# Two helices against the edge of a cupin domain

Exposed prolines, aromatic rings and stretches of open backbone pose a mixed chemical problem. A binder has to cover nonpolar surface while leaving the polar groups beside it either paired or in water. Here that surface belongs to a cupin domain-containing protein from Actinomycetes, and the sequence used may be just one domain of it.

Target sequence: MSIPPEAAAHDLAPHPEGGWYRRTWTSPVVVDTPRGARPSATAILYLLDGVSARHRVASAEVWLWHSGSPVELTVDDVPVVLDAARPQQVVGAGVWQSARLLGPEPALVSCVVSPGFDFADFEMA

Starting minibinder, 65 residues: GLTPAEQTAKDDKQMLKWLARFIKKLQRELPYAPSPRATQAKIDHLQRVYAMYHKQLMAFIKANQ

Predicted complex (target, then binder):
């Protein structure tokens, strides 16, 4: 598996949805949810070098665009473009999402999930 | 809490369990998939991701025996 230089620079590894990620923060505050206890939030650094496949998470997620090509984030079949002019978008809990890169340069983003991410809450189409 | 290496191993175990379940689901669905080639490509990708995290977890376990 060929690692993009930008992913190697940030110690990122492949995500099942596509792209490259690393968990950068797990909140020490724990909350109860219908699906069990979770950190109050988690954050990842995420490099999109193509497509983030259609998926959903039982918690809300914030995309925070940092650099690279614009990202088309599709939320419940409605596309929005993330870039320097509009770097932030919330995806509501349980809402289907996908993303694609709109240019040749990989996009670096952060994703914050609250209550925190657990694979038990993660579904791919 | 956990050291960074221990946290990584915990995360890897969760990832591997999720991947195993989803890969098996896709394999069961493959004979009935609207696009078998697209489904197989998804399986191939996920198997590569699985192999990478499995290798990482096994290395951690061996180093901590």
């Amino acid at each position: 598996m060929s690692i993009p230089p930008e992913a190697a620079a940030h110690d990122l590894a492949p995500h099942p949805e596509g792209g490259w990620y690393r968990r950068t923060w797990t909140s020490p505050v724990v909350v109860d949810t219908p699906r069990g206890a979770r950190p109050s939030a988690t954050a990842i650094l995420y490099l999109l070098d193509g497509v983030s496949a259609r998926h959903r998470v039982a918690s809300a997620e914030v995309w925070l665009w940092h650099s690279g090509s614009p990202v088309e984030l599709t939320v419940d079949d409605v596309p929005v473009v993330l870039d320097a002019a509009r770097p932030q978008q919330v995806v509501g809990a349980g809402v289907w999402q996908s993303a694609r890169l709109l240019g040749p340069e990989p996009a670096l983003v952060s994703c914050v999930v609250s209550p925190g991410f657990d694979f038990a809450d993660f579904e791919m189409a | 809490g956990l050291t960074p290496a221990e946290q990584t191993a915990k995360d890897d175990k969760q990832m591997l369990k999720w991947l195993a379940r989803f890969i098996k689901k896709l394999q069961r669905e493959l004979p009935y998939a609207p696009s078998p080639r697209a489904t197989q490509a998804k399986i191939d990708h996920l198997q590569r991701v699985y192999a990478m995290y499995h290798k990482q977890l096994m290395a951690f376990i061996k180093a901590n025996q």

All structures and binding effects described here come from computation, not from measurement.

The starting binder meets the target with two helices. On helix 1, M15, W18, L19 and F22 together cover target P16, Y21, F119, F122 and M124. On helix 2, L46, V49, M52 and Y53 lie along the target segment from A13 to P16, while K42 reaches the backbone of target A125. Each design is made from and compared with the reference, meaning the best sequence so far, which is initially the starting one.

## Helix 1 and the aromatic patch

The first design, W18V, scores below the reference. The binder's tryptophan spans target P16, F119, F122 and M124, and also makes a hydrogen bond to the backbone of F122. Valine keeps only the phenylalanine contacts. It is nonpolar but short and has no side-chain donor, so the loss probably reflects both reduced coverage and the missing bond. W18 stays.

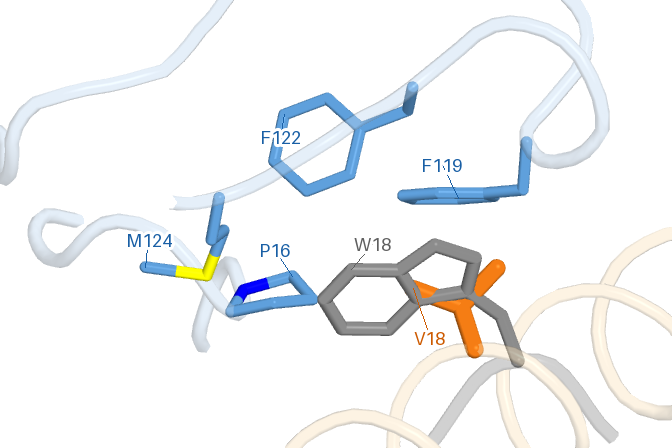
W18V, with the old side chain in gray, the new one in orange, and target P16, F119, F122 and M124 in blue. Throughout, dashed lines are the polar contacts of just the one model drawn; the text counts only contacts that most of the models share.

Q14H scores about level with the reference. The binder's glutamine only grazes target D118 and F119, whereas histidine rests against D118 and hydrogen-bonds to it. Elsewhere, binder D11 gains a salt bridge to target R23, and binder V49 loses contact with target P14. These changes bring no net advantage, and the mutation is not kept.

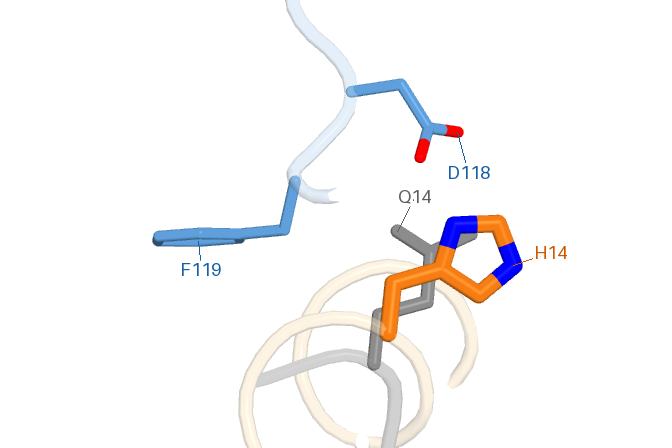
Q14H beside target D118 and F119.

Together, M15R and L19K are computed to be highly unfavorable. In the reference, binder M15 lies against target P16, Y21 and F119, and binder L19 also covers P16. The variant cannot be placed reliably on the target, so there are no new contacts to interpret. Burying two positive charges against nonpolar rings is a likely cause, though the blame cannot be divided between them.

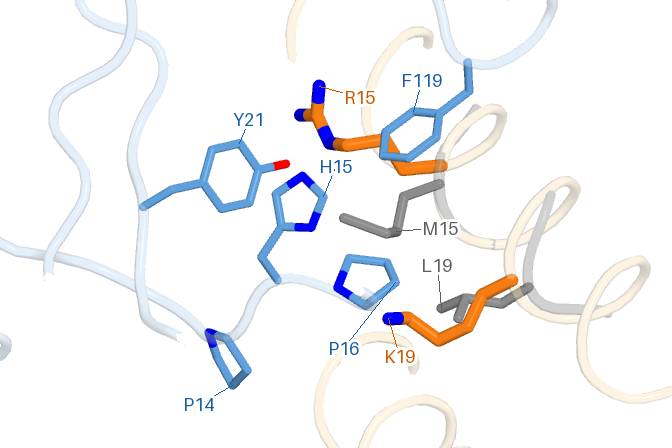
M15R and L19K, superimposed on the earlier design's pose, with target P14, H15, P16, Y21 and F119.

With M15H alone, the design is expected to be a much weaker binder. Again no dependable binding arrangement emerges. Histidine is more polar and less flexible than methionine, and may fit poorly among target P16, Y21 and F119. The starting sequence remains the reference.

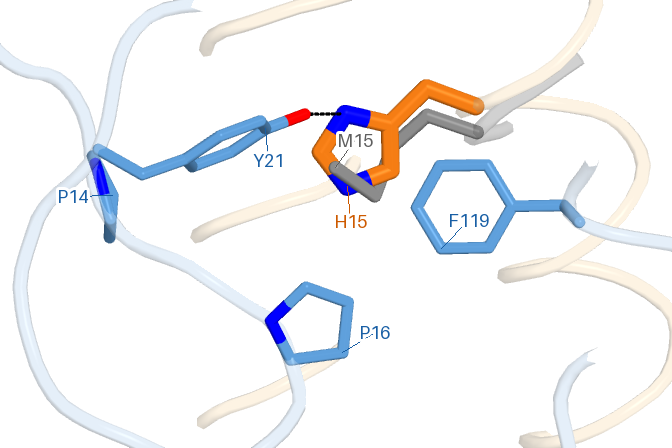
M15H with target P14, P16, Y21 and F119.

## The proline segment and the rim near target D118

On helix 2, H45Y scores above the reference. Histidine sits at the limit of contact with target H15, P16 and G18. The longer tyrosine lies against target M1 and P16 and hydrogen-bonds to the backbone of target H15. The added reach plausibly lets one side chain cover nonpolar surface and satisfy a backbone group. This design becomes the reference.

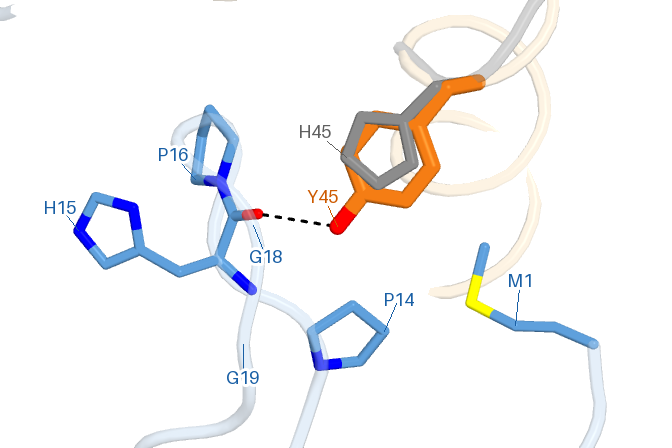
H45Y with target M1, P14, H15, P16, G18 and G19.

Back on helix 1, Q14W is expected to hurt. In the new reference, binder Q14 hydrogen-bonds to target D118. Tryptophan gives up that bond and merely brushes target F119, so its large ring apparently finds little to cover at this rim. The mutation is dropped.

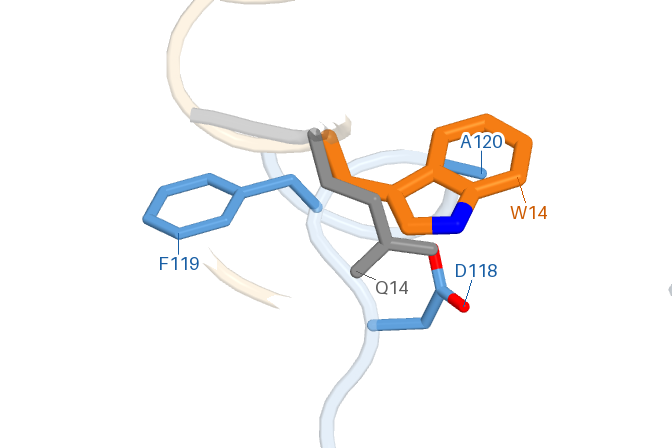
Q14W near target D118, F119 and A120.

The design combining Q14A and M52F is expected to be a stronger binder. Alanine loses the bond to target D118 and makes no consistent contact of its own. On helix 2, phenylalanine covers target A13 as well as P14, where methionine reaches only P14, and binder Y53 now also lies against that proline. Aromatic rings pack well on proline, which makes F52 an attractive explanation, but neither mutation is tested alone. Both are carried forward.

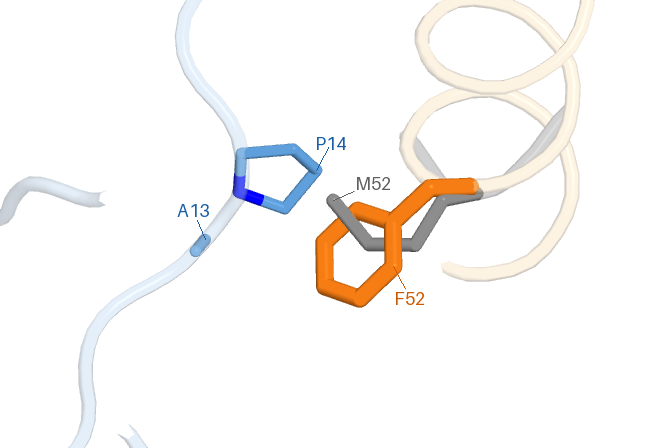
M52F against target A13 and P14.

## Around target P14 and P16

L19E with F52L scores far below this reference. Binder L19 touches target P16, but glutamate holds no lasting contact and puts a charge beside the nonpolar patch. Leucine at binder position 52 keeps target P14 and loses A13. Both mutations thin the cover over this segment, and either could account for much of the loss. A new salt bridge from binder D11 to target R23 does not compensate.

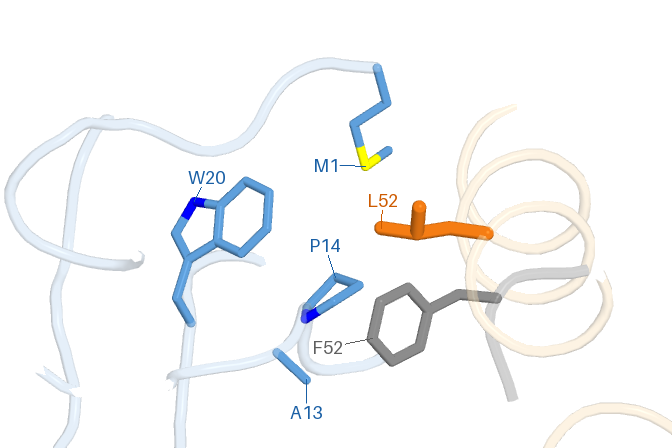
F52L with target M1, A13, P14 and W20.

Pairing K42V with R48Y on helix 2 is expected to hurt badly. Valine cannot make the lysine's hydrogen bond to the backbone of target A125, and has no stable contact with the target. Tyrosine keeps the arginine's contact with target M1 and adds P14. The lost bond, the removal of two positive charges or an awkward fit of the ring could each contribute, and this design does not separate them.

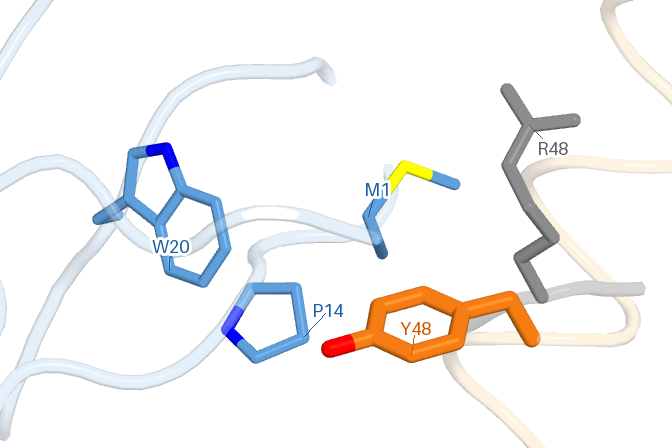
R48Y with target M1, P14 and W20.

L46F is computed to be unfavorable. Like leucine, phenylalanine touches target P16, and it also extends to M124. The salt bridge between binder D11 and target R23 appears, but binder Y45 loses a contact it has with target G18 in the reference. The larger ring may be gaining its surface at the expense of a well-placed neighbor.

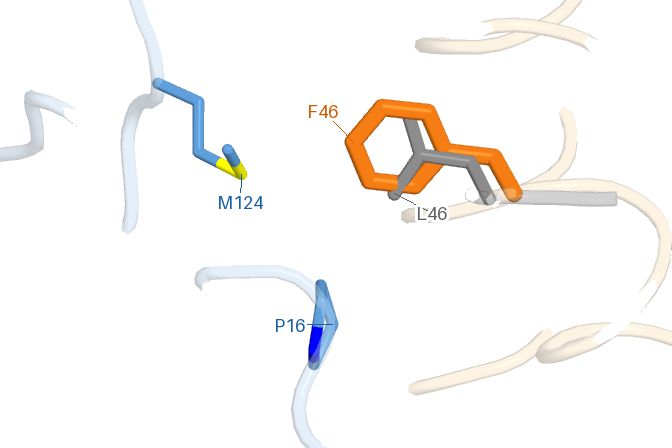
L46F with target P16 and M124.

On helix 1, M15I is computed to be roughly neutral. Isoleucine retains target P16 and F119 while losing Y21. Set beside the histidine and arginine designs, this suggests that nonpolar character matters more at binder position 15 than methionine's exact shape. The reference keeps M15.

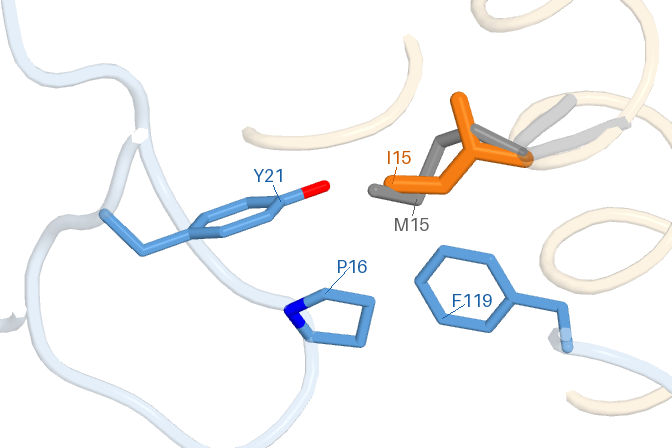
M15I with target P16, Y21 and F119.

A design carrying L46Y and R48Y is expected to be a far weaker binder. Binder Y46 adds target M124 to the existing P16 contact, and binder Y48 adds target P14 to M1. As with L46F, binder Y45 comes away from target G18. Crowding along helix 2 is a reasonable guess, although the contacts alone do not explain so large a drop. Neither tyrosine is kept.

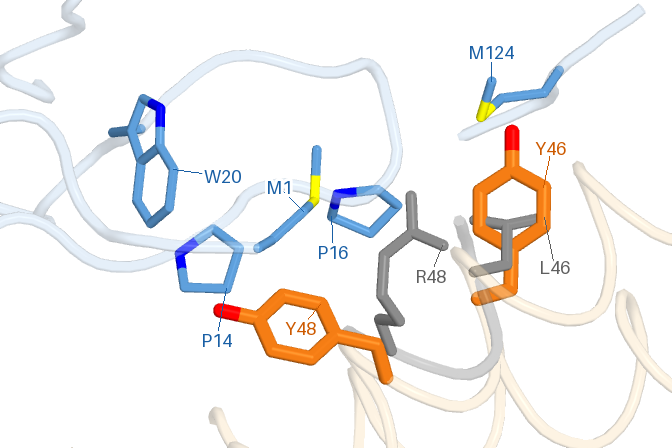
L46Y and R48Y with target M1, P14, P16, W20 and M124.

## The polar margins

Y53H is computed to be favorable. Histidine preserves the tyrosine's hydrogen bond to the backbone of target P14 but gives up its packing against A13 and P14. The gains appear on helix 1, where binder Q7 rests on target R23 and hydrogen-bonds to target T26, and binder D11 forms its salt bridge with R23. Perhaps the smaller ring lets the whole binder settle differently. H53 joins A14, Y45 and F52 in the reference.

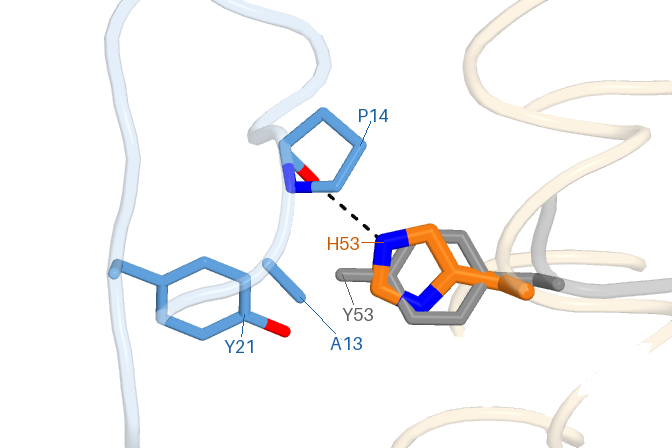
Y53H beside target A13, P14 and Y21.

D11E is expected to make little difference. Glutamate keeps the salt bridge to target R23, and its extra length lets it pack against R23 and Y21 and hydrogen-bond to Y21. Meanwhile binder Q7 loses its hold on target R23 and T26. This looks like an even trade, and D11 stays.

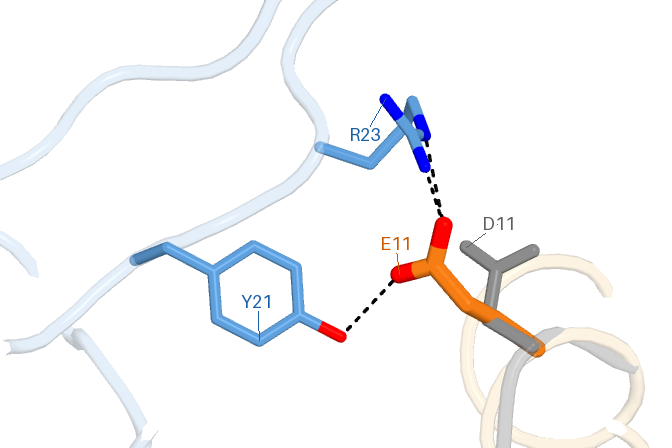
D11E with target Y21 and R23.

The charge reversal R48E also scores about the same as the reference. Glutamate lies against target M1 just as arginine does, so the sign of the charge seems unimportant here. The hydrogen bonds from binder Q7 to target T26 and from binder K42 to target A125 both disappear, suggesting that neither is essential. R48 is retained.

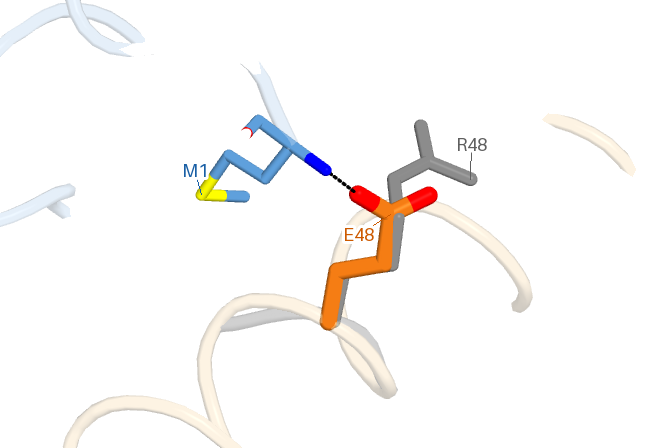
R48E next to target M1.

## The contact face of helix 2

Combining L46F with H53N is expected to hurt. Asparagine maintains the histidine's bond to the backbone of target P14, and phenylalanine again reaches target M124 in addition to P16. Binder F52 gains target W20, but binder K42 loses its bond to target A125 and binder Y45 loses target G18. The pattern resembles L46F alone, so the effect of asparagine itself remains open.

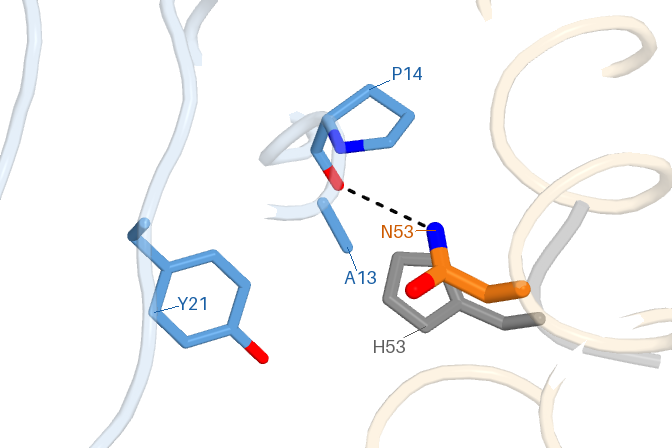
H53N with target A13, P14 and Y21.

L46S leaves predicted binding about unchanged. Serine gives up the leucine's contact with target P16 without finding another, and the bond from binder K42 to target A125 is lost too. Packing by binder L46 therefore seems to contribute little, perhaps because other side chains already surround that proline. The reference keeps leucine.

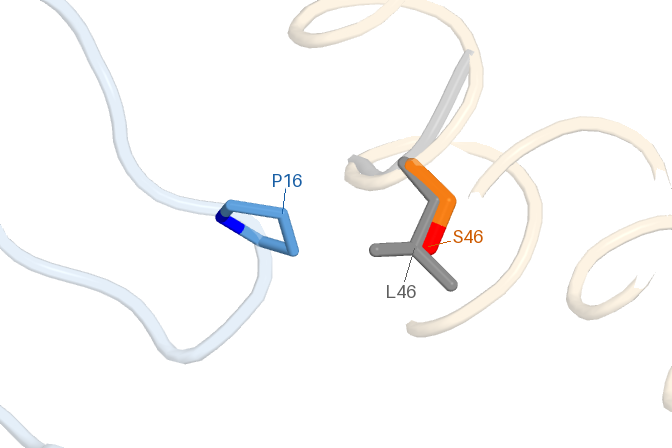
L46S near target P16.

On its own, L46Y scores below the reference. Tyrosine touches target M124 as well as P16, while binder K42, Y45 and V49 lose contacts with target A125, G18 and P16, respectively. Since serine is tolerated and every design with an aromatic ring here falls behind, excess bulk is the likely problem. The drop is smaller than for L46Y with R48Y, hinting that R48Y has its own cost, although the references differ.

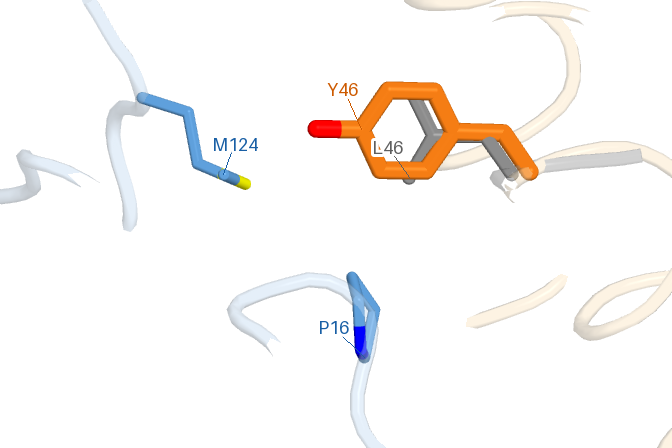
L46Y with target P16 and M124.

With V49L, the design is expected to be a weaker binder. Valine and leucine both touch target P14, H15 and P16, so their own contacts do not explain the difference. Nearby, however, binder Y45 loses target G18 and binder R48 loses target M1. The longer side chain may prop helix 2 away from the surface, and valine is kept.

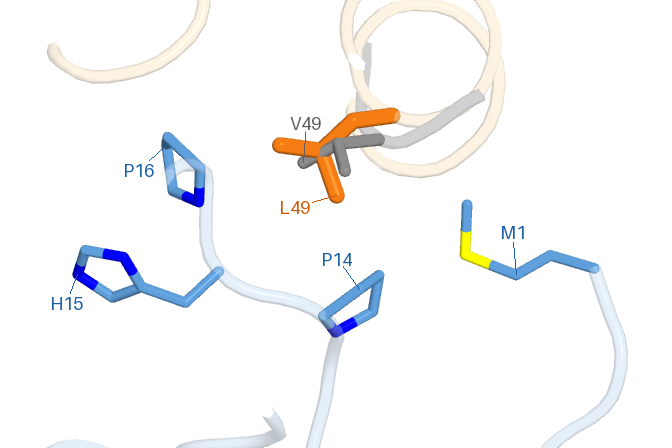
V49L with target M1, P14, H15 and P16.

## The whole interface

The best design overall carries Q14A, H45Y, M52F and Y53H. It scores far above the starting sequence, and its interface is predicted with confidence.

Final sequence: GLTPAEQTAKDDKAMLKWLARFIKKLQRELPYAPSPRATQAKIDYLQRVYAFHHKQLMAFIKANQ

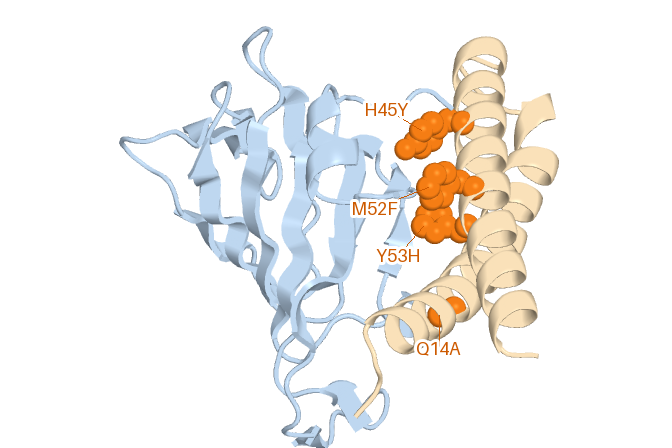
The final complex, with the target in pale blue, the binder in pale orange, and side chains that differ from the start as orange spheres.

The predictions favor a binder that surrounds target P16 with nonpolar side chains and hydrogen-bonds to the exposed backbone nearby. On helix 1, that means tryptophan at position 18 to span the aromatic patch and bond to target F122, and methionine or isoleucine at 15. Binder L19 and F22 complete this face, though L19 is changed only in pairs and F22 is never varied. At the rim, alanine serves at 14, and either acidic residue at 11 can pair with target R23.

On helix 2, the favored side chains are tyrosine at 45, reaching the backbone of target H15, a compact valine at 49, and histidine at 53, bonded to the backbone of target P14. Phenylalanine at 52 covers target I3, A13 and P14, with its predicted benefit seen only alongside Q14A.

The predictions argue against polar or charged residues at binder position 15 and probably 19, shrinking W18 to valine, tryptophan at 14, aromatic rings at 46 and possibly 48, and leucine at 49. Several of those larger residues touch more of the target yet belong to designs that score lower, so added bulk seems worthwhile only where the neighboring side chains keep their places.